Mutations in a minibinder against an agglutinin domain-containing protein from Pentapetalae

The target is an agglutinin domain-containing protein from Pentapetalae, and the sequence used here may be only one domain of it.

Target sequence: MALALPRFAVFQSTVRQKNYLRYIHEDGEQHGFPQFSGEEIVSPYSKFEIERAKSTTAEGNDNGFVHIRCCYNNKYWVANSISSDSFIIAGADEPNEDQSQWSCTLFEPIPVDGEVGSSTTTTTKTTVHVRFRHVKLGHYLRSLVTRDNYHACVSTSYDRRYSR

Starting minibinder, 78 residues: EDEDEDEDDEDLIPIIFFAEDYKELKEFMKLLGMDKNGDVKIEIVKYDNKKYVIVRKGDIIIATRTNEDIEEIKKILQ

Co-folded model of the target and the binder:
């Protein structure tokens, strides 16, 4: 059974200014990107739906995969290219559970609960922090640190750590 | 070597629960151990002439739409 992930969520950065993830509705190069640039905890651009994958429900064999949909434009999160330096955009009209395709829209939520061993007893067991792994690409989604306009966009790549 | 950017990248994403209505808000509060009002902070936030109630206990945050003021919210959440 999936952990207590809500159907609807707002995501917040844990670093620096703790901005909220928002769909970039403005025209420009980042149009359609989720970006941790929201200053308001609630807005029509900050609400996302976590949708259980059909492949998750069979026989109780729960791999926990989900699709994530932007509530503002009703499009699913999808990588914008196959390159190792790709971004998440709210751009897929339909979910795609074919894990052989880069346009797969499956994400694996990995809850980070308080692992204090008390995750089981009374009212615990619910995590308010989560990591998402892009199932096809294999990378955890990250807030990108960069000096250009893509700062704080959601990246599906990690290769930025190695300089030449 | 350039390793100074590793700790700025973020792969943990805090999640704020967005409840559809007061019933679900109460369900989330119970699920997350917030159904006693002792340490719970409640505030109203406005965006684009719409009001939202934010319920917080430590790092746990739940939001929902409301038309009520803070005193009515407190009574509803009793």
């Amino acid at each position: 059974m999936a952990l207590a992930l809500p159907r609807f969520a707002v995501f917040q950065s844990t670093v620096r200014q703790k901005n909220y993830l928002r769909y970039i509705h403005e025209d420009g190069e980042q149009h359609g990107f989720p970006q941790f640039s929201g200053e308001e905890i609630v807005s029509p651009y900050s609400k996302f739906e976590i949708e259980r994958a059909k492949s998750t429900t069979a026989e109780g064999n729960d791999n926990g995969f989900v699709h994530i949909r932007c509530c503002y434009n009703n499009k699913y999160w999808v990588a914008n290219s196959i390159s190792s330096d790709s971004f998440i955009i709210a751009g897929a009209d339909e979910p795609n559970e074919d894990q052989s395709q880069w346009s797969c829209t499956l994400f694996e939520p990995i809850p980070v609960d308080g692992e204090v061993g008390s995750s089981t007893t009374t009212t615990t067991k619910t995590t308010v922090h989560v990591r998402f792994r892009h199932v096809k690409l294999g990378h955890y989604l990250r807030s990108l640190v960069t000096r250009d306009n893509y700062h704080a966009c959601v990246s599906t790549s990690y290769d930025r750590r190695y300089s030449r | 070597e350039d390793e100074d950017e590793d700790e700025d990248d973020e792969d943990l994403i805090p999640i704020i629960f967005f409840a559809e209505d007061y019933k679900e808000l109460k369900e989330f509060m119970k699920l997350l151990g917030m159904d006693k009002n002792g340490d719970v902070k409640i505030e109203i936030v406005k965006y684009d002439n719409k009001k939202y109630v934010i319920v917080r206990k430590g790092d746990i945050i739940i939001a929902t739409r409301t038309n009520e003021d803070i005193e009515e919210i407190k009574k509803i959440l009793q």

Every structure and every outcome described here is a computed prediction, not an experimental measurement.

The first mutant carries D9M and F28G, and the baseline it is compared with is the starting design itself. The calculation strongly disfavors it. In the baseline, the binder's Asp9, in a loop near the N-terminus, forms a salt bridge with the target's Arg142, while Phe28, on the first helix, sits against the target's Pro6. The model gives no reliable placement for either new side chain. Methionine has no charge to offer an arginine, and glycine has no side chain to cover a proline, so both changes probably cost something, but the pair can't be split. The baseline stays as it was.

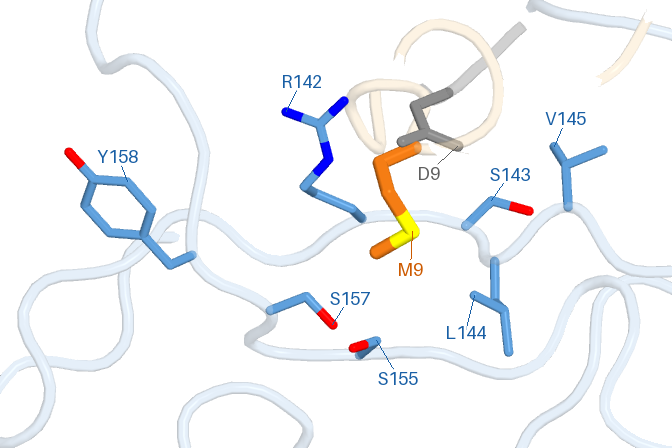
Close-up of D9M, with the old side chain in gray, the new one in orange and target residues including Arg142, Val145 and Tyr158 in blue. Each close-up shows one of several predicted models, with close polar atoms joined by dashes; the description keeps to bonds found in a majority of the models.

The next mutant combines D2N with F17M. It is predicted to bind more weakly than the baseline. Asp2 lies in the N-terminal loop and has no steady partner on the target. Phe17, on the binder's first strand, rests against the target's Pro6. The mutant's own contacts can't be read with confidence. A likely reason for the loss is that methionine, though still greasy, lacks the aromatic ring that phenylalanine sets against the proline. D2N came along too, so the blame is not settled, and the starting design remains the baseline.

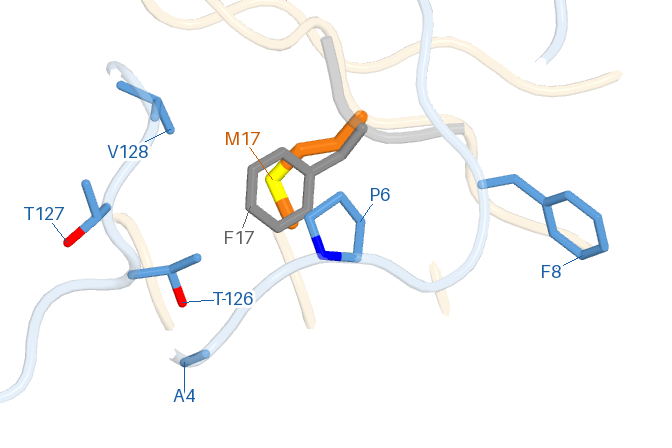
Close-up of F17M, with the target's Ala4, Pro6, Phe8 and Val128 among the residues drawn.

D2N appears again in the next mutant, this time with F28L. By the model, this one is much less likely to bind. Asp2 has no steady contact to lose, whereas Phe28 on the first helix covers the target's Pro6. Where Leu28 would settle is unclear from the prediction. Leucine keeps the greasy character but is smaller and not aromatic, which may leave the proline less well covered. The two mutations were made together, so this remains an inference, and the baseline is unchanged.

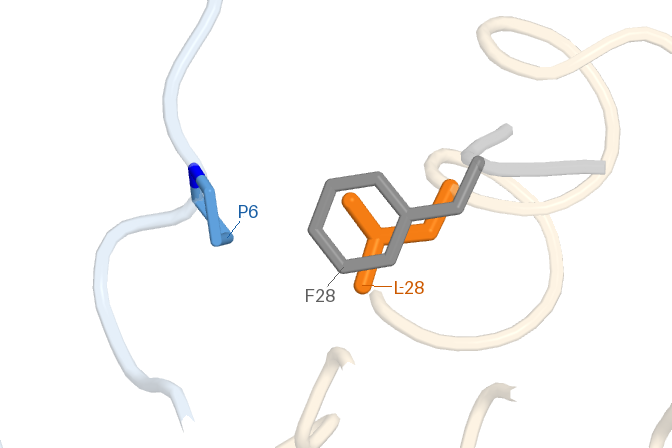
Close-up of F28L beside the target's Pro6.

E5L and A63G come together in the next mutant, which the calculation disfavors by a wide margin. Glu5 is in the N-terminal loop with no lasting contact on the target. Ala63, on the binder's fourth strand, makes only a slight contact with the target's Val42. Neither replacement is placed reliably. So little is at stake in the baseline's contacts that they don't explain a drop of this size, and nothing separates the two mutations. The baseline carries on without them.

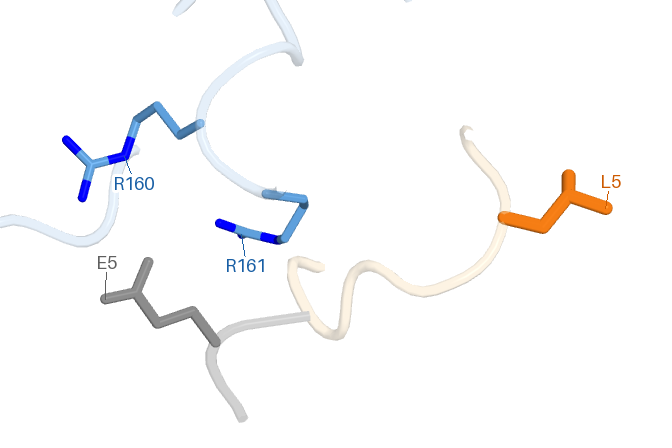
Close-up of E5L, laid onto the earlier design's pose, with the target's Arg160 and Arg161 drawn.

Y47D is a single mutation, so its result belongs to it alone: the mutant is predicted to bind more weakly. Tyr47 is on the binder's second strand, where its ring lies against the target's Glu40, Ser43 and Pro44. The model does not settle on a position for Asp47. The probable reason is twofold, since aspartate gives up the broad aromatic surface and also brings a negative charge toward a glutamate that carries the same charge. Tyr47 stays in the baseline.

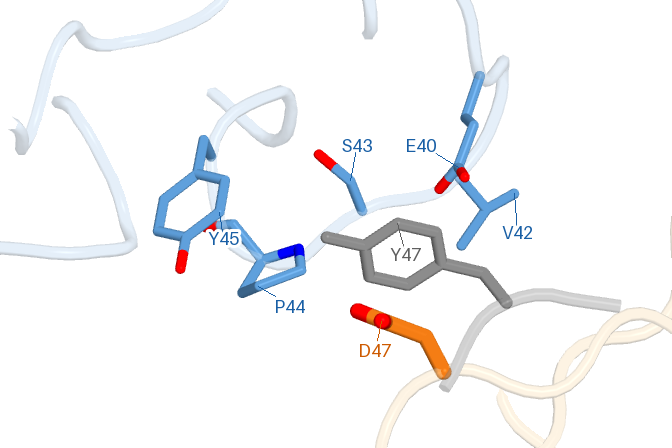
Close-up of Y47D, with the target's Glu40, Val42, Ser43, Pro44 and Tyr45 drawn.

The mutant with L32Y and Y52T is less likely to bind, by the model. Leu32, on the first helix, touches the target's Thr126, and Tyr52, on the third strand, covers the target's Val42. Neither new side chain has a dependable predicted position. Threonine is much smaller than tyrosine and has no ring, so Val42 may well be left more exposed. What L32Y contributes can't be told from this pair, and neither mutation is kept.

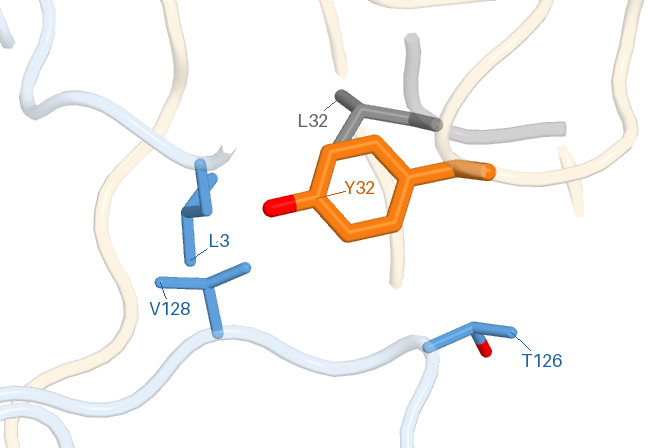
Close-up of L32Y, with the target's Leu3, Thr126 and Val128 drawn.

Next come F28L and Y52F in one mutant, and the calculation disfavors it too. Phe28 again gives up its place against the target's Pro6, and Tyr52 again faces the target's Val42. The predicted contacts of the replacements are too uncertain to use. Y52F keeps the ring and removes only the hydroxyl, so it is the milder change on paper, and the loss of aromatic surface at position 28 may matter more. That is a guess, because the two were never tested apart. The baseline is still the starting design.

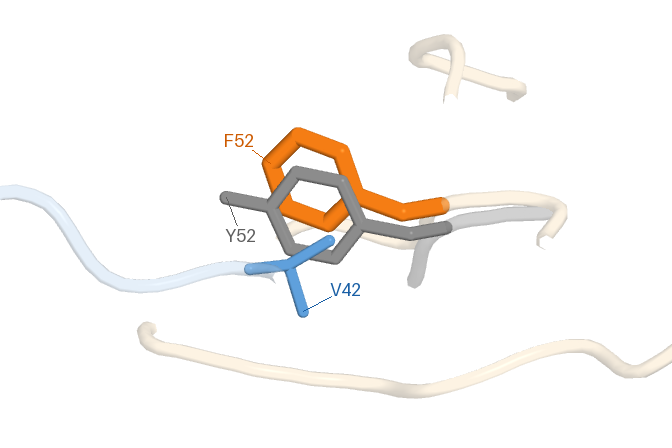
Close-up of Y52F beside the target's Val42.

D11Y, made alone, is favored by the calculation, and the mutant becomes the new baseline. Asp11 is in the loop just before the first strand, where it makes only slight contacts with the target's Val130, Arg131, Leu141 and Arg142. Tyr11 instead lies firmly against the target's Tyr140 and Arg142. The gain plausibly comes from size and aromaticity: a large ring can cover a tyrosine and the side chain of an arginine, and here that seems to outweigh losing a negative charge near arginines. The baseline now contains Tyr11.

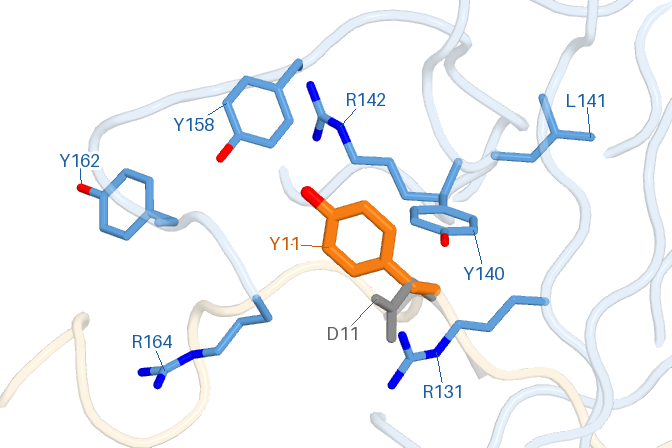
Close-up of D11Y, with the target's Arg131, Tyr140, Arg142 and Tyr162 among the residues drawn.

K57V is tested by itself on this new baseline, and the mutant is predicted to bind far more weakly. Lys57 is on the binder's third strand and has no steady contact with the target, and no trustworthy contact is predicted for Val57 either. The contacts therefore don't explain the result. Exchanging a charged side chain for a greasy one could affect the binder itself rather than the interface, but nothing here shows that. Lys57 is retained.

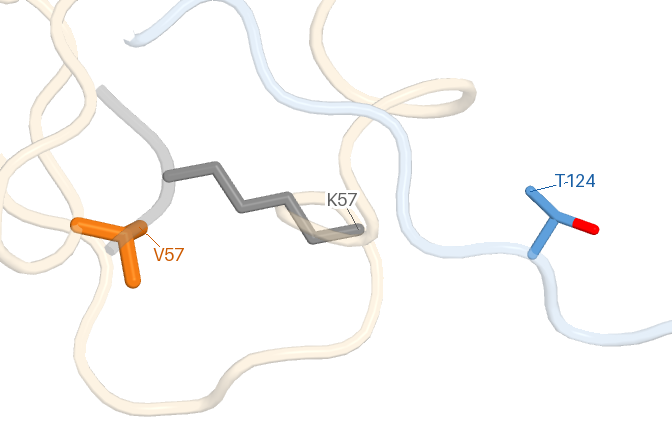
Close-up of K57V, with the target's Thr124 drawn.

E20M and K30R together give a mutant that is much less likely to bind, by the model. Glu20, in the loop after the first strand, forms a salt bridge with the target's Arg7 and also lies against the target's Phe8. Lys30, on the first helix, has no steady partner. The mutant's contacts are not predicted with confidence. Methionine could still touch a phenylalanine but can't pair with an arginine's charge, which is a reasonable explanation for the loss. K30R keeps the positive charge and looks gentler, though its share is unknown. The baseline does not change.

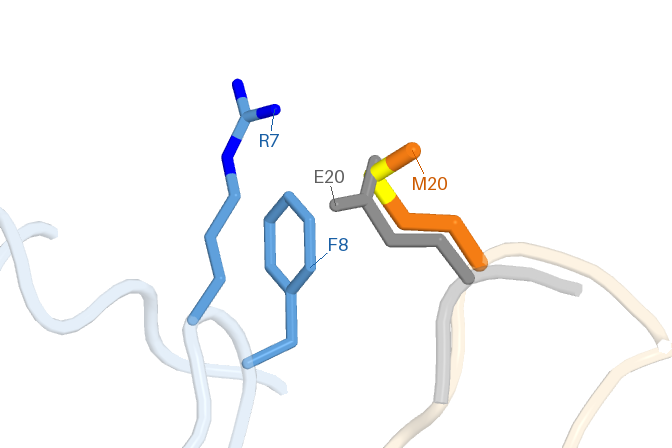
Close-up of E20M, with the target's Arg7 and Phe8 drawn.

With D8A as its only mutation, the next mutant is disfavored by the calculation. Asp8 is in the N-terminal loop, in light contact with the target's Val145 and Tyr162. Ala8 is just as lightly placed, near the target's Val145 and Arg161. The contacts hardly differ, so they explain little. One possibility is charge, since this part of the target is rich in arginine and alanine removes a negative charge that may help at a distance. Asp8 stays.

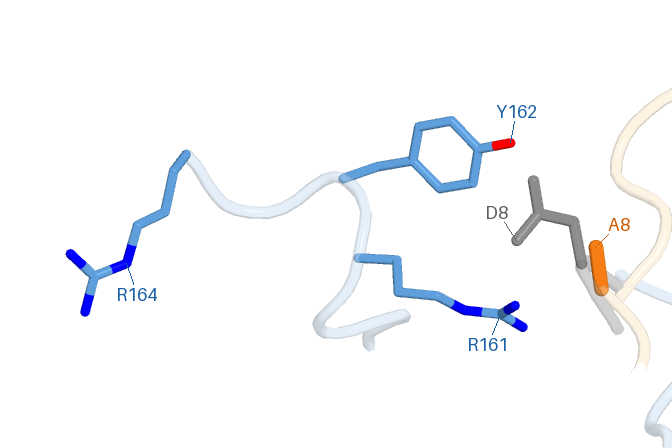
Close-up of D8A, with the target's Arg161, Tyr162 and Arg164 drawn.

F17V and E20Q are paired in the next mutant, and the prediction is for much weaker binding. In the current baseline, Phe17 lies against the target's Pro6 and Val128, and Glu20 holds its salt bridge with Arg7 while touching Phe8. The model can't place either replacement securely. Valine is smaller and has no ring, and glutamine is close to glutamate in size but uncharged, so each probably gives up something useful. Which loss weighs more is not known. Both original residues remain in the baseline.

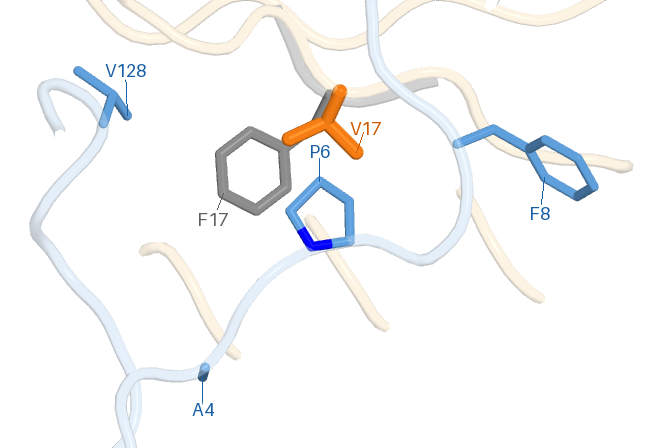
Close-up of F17V, with the target's Ala4, Pro6, Phe8 and Val128 drawn.

Position 17 changes again in the mutant with F17L and L31A, which is strongly disfavored. This time the new contacts can be read. Leu17 still reaches the target's Pro6 but no longer covers Val128. On the first helix, Leu31 makes a slight contact with the target's Ala4, and Ala31 a slight one with Thr126 instead. The smaller, ringless leucine seems to cover less of the target, which fits the result, although L31A also trims greasy surface and may add to it. The baseline holds.

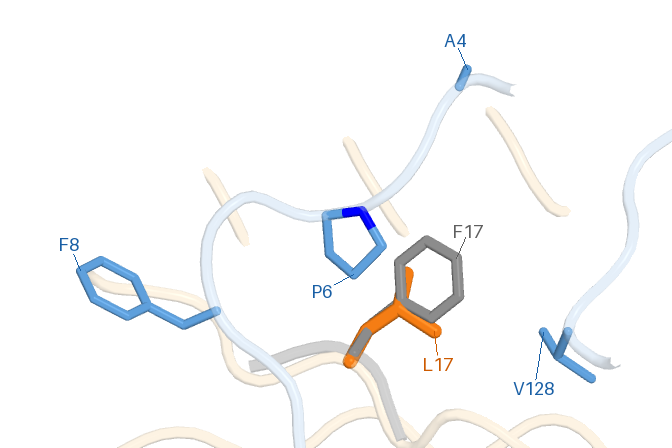
Close-up of F17L, with the target's Ala4, Pro6, Phe8 and Val128 drawn.

I16K and F17E put two charged residues side by side on the first strand, and the mutant is far less likely to bind, by the model. Ile16 lies against the target's Val10, Tyr20 and Ile41, and its backbone hydrogen-bonds with that of Val10. Phe17 covers Pro6 and Val128. No dependable contacts are predicted for Lys16 or Glu17. Charged side chains are poorly suited to greasy surroundings like these, which probably accounts for much of the loss, without showing how it divides between the two. Neither is carried forward.

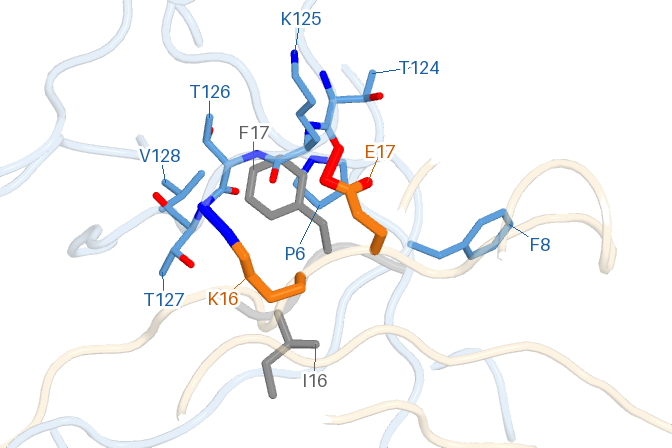
Close-up of I16K and F17E, with the target's Pro6, Phe8, Thr126 and Val128 among the residues drawn.

The mutant with L12F and L32M is predicted to bind much more weakly. Leu12, in the loop leading into the first strand, lies against the target's Val112 and His129. Phe12 keeps Val112, loses His129, and gains Thr14 and Arg131, along with a hydrogen bond from its backbone to Thr14. On the helix, Leu32 touches Val128 lightly, and Met32 lightly touches both Thr126 and Val128. On this evidence the mutant has no fewer contacts than before, so the contacts don't explain its poor result. The baseline keeps both leucines.

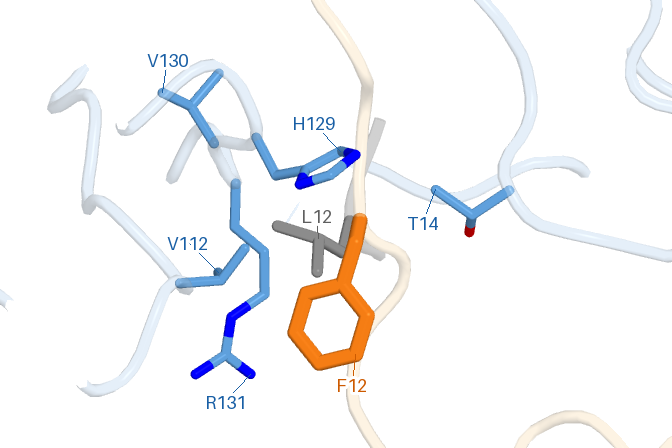
Close-up of L12F, with the target's Thr14, Val112, His129, Val130 and Arg131 drawn.

P14T and F17Y, both on the first strand, make a mutant that the calculation favors by a wide margin, and it becomes the baseline. Pro14 lies against the target's Gln12, Thr14 and His129. The binder's Thr14 keeps the backbone hydrogen bond with Gln12 and the contact with His129, and adds a hydrogen bond to His129. Tyr17 stays against Pro6 and gains a hydrogen bond to the backbone of Ala4, though it gives up Val128. Nearby, Leu12 picks up contact with the target's Thr14, including a backbone hydrogen bond, and Ile13 reaches Phe132. The new polar groups probably help by adding hydrogen bonds while a ring still covers Pro6, but the two mutations can't be credited separately.

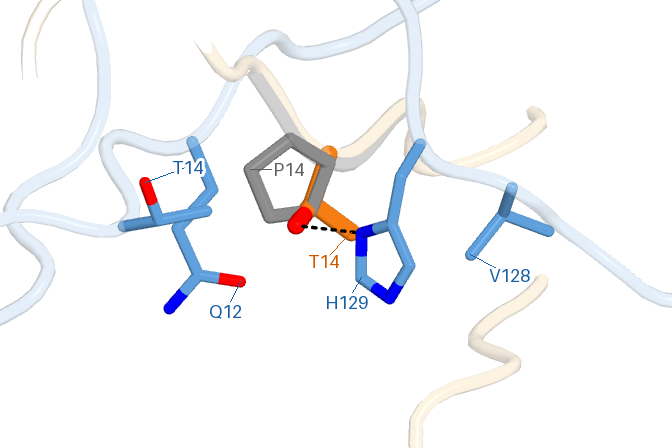
Close-up of P14T, with the target's Gln12, Thr14, Val128 and His129 drawn.

E10R and I15V, made on that baseline, leave the prediction essentially unchanged. Glu10, in the N-terminal loop, shares a backbone hydrogen bond with the target's Ser143 but sits near Asp159, which has the same charge. Arg10 keeps the hydrogen bond and lies against Val145, yet now has the like-charged Arg142 close by. Val15 keeps the backbone hydrogen bond with Val128 and most of Ile15's greasy contacts, trading Phe132 for Leu5. One unfavorable charge pairing seems to replace another, and valine is a near match for isoleucine. With no gain, the baseline stands.

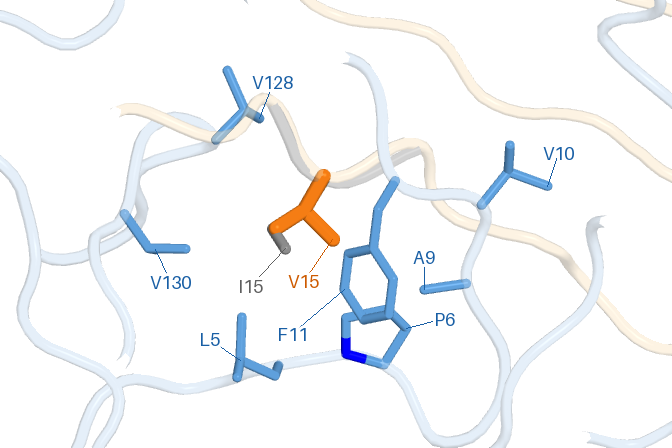
Close-up of I15V, with the target's Leu5, Pro6, Phe11, Val128 and Val130 among the residues drawn.

The best design overall is therefore the starting minibinder with D11Y, P14T and F17Y, and the model strongly favors it over the start. In its predicted complex, Tyr11 lies against the target's Arg131, Tyr140, Arg142 and Tyr162 and hydrogen-bonds to Asp159.

Best design: EDEDEDEDDEYLITIIYFAEDYKELKEFMKLLGMDKNGDVKIEIVKYDNKKYVIVRKGDIIIATRTNEDIEEIKKILQ

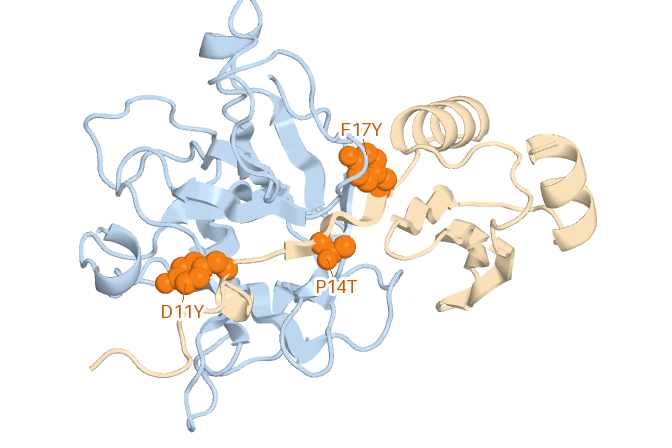
The whole final complex, with the target in pale blue, the binder in pale orange and the side chains that differ from the start as orange spheres.

Taken together, the predictions favor a binder whose first strand, residues 13 to 18, runs along the target's own strands through backbone hydrogen bonds, with side chains matched to what each one faces. Position 16 looks out on Val10, Tyr20 and Ile41 and appears to want a greasy residue, and position 15 accepts isoleucine or valine about equally. Position 17 seems to need an aromatic ring against Pro6: methionine, valine, leucine and glutamate all accompany losses, while tyrosine, which also bonds to Ala4, accompanies a large gain. Every one of those changes had a partner, so the pattern is suggestive rather than proven. Threonine at 14 carries the same doubt.

Around the strand, position 11 favors a tyrosine over the target's Tyr140 and Arg142, and position 47 a tyrosine by Pro44. Both of those results come from single mutations. Phenylalanine at 28 and tyrosine at 52 look worth keeping, as do Asp9, which pairs with Arg142 in the starting design, and Glu20 facing Arg7, though these were only ever changed alongside something else. Asp8 is also better left alone. What to avoid is charge in the greasy strand contacts, small or ringless side chains where a ring covers a proline, and the loss of acidic residues that face arginines, unless a large aromatic takes over as at position 11. Lys57 is a reminder that a residue with no steady contact can still matter to the prediction, for reasons the interface does not reveal.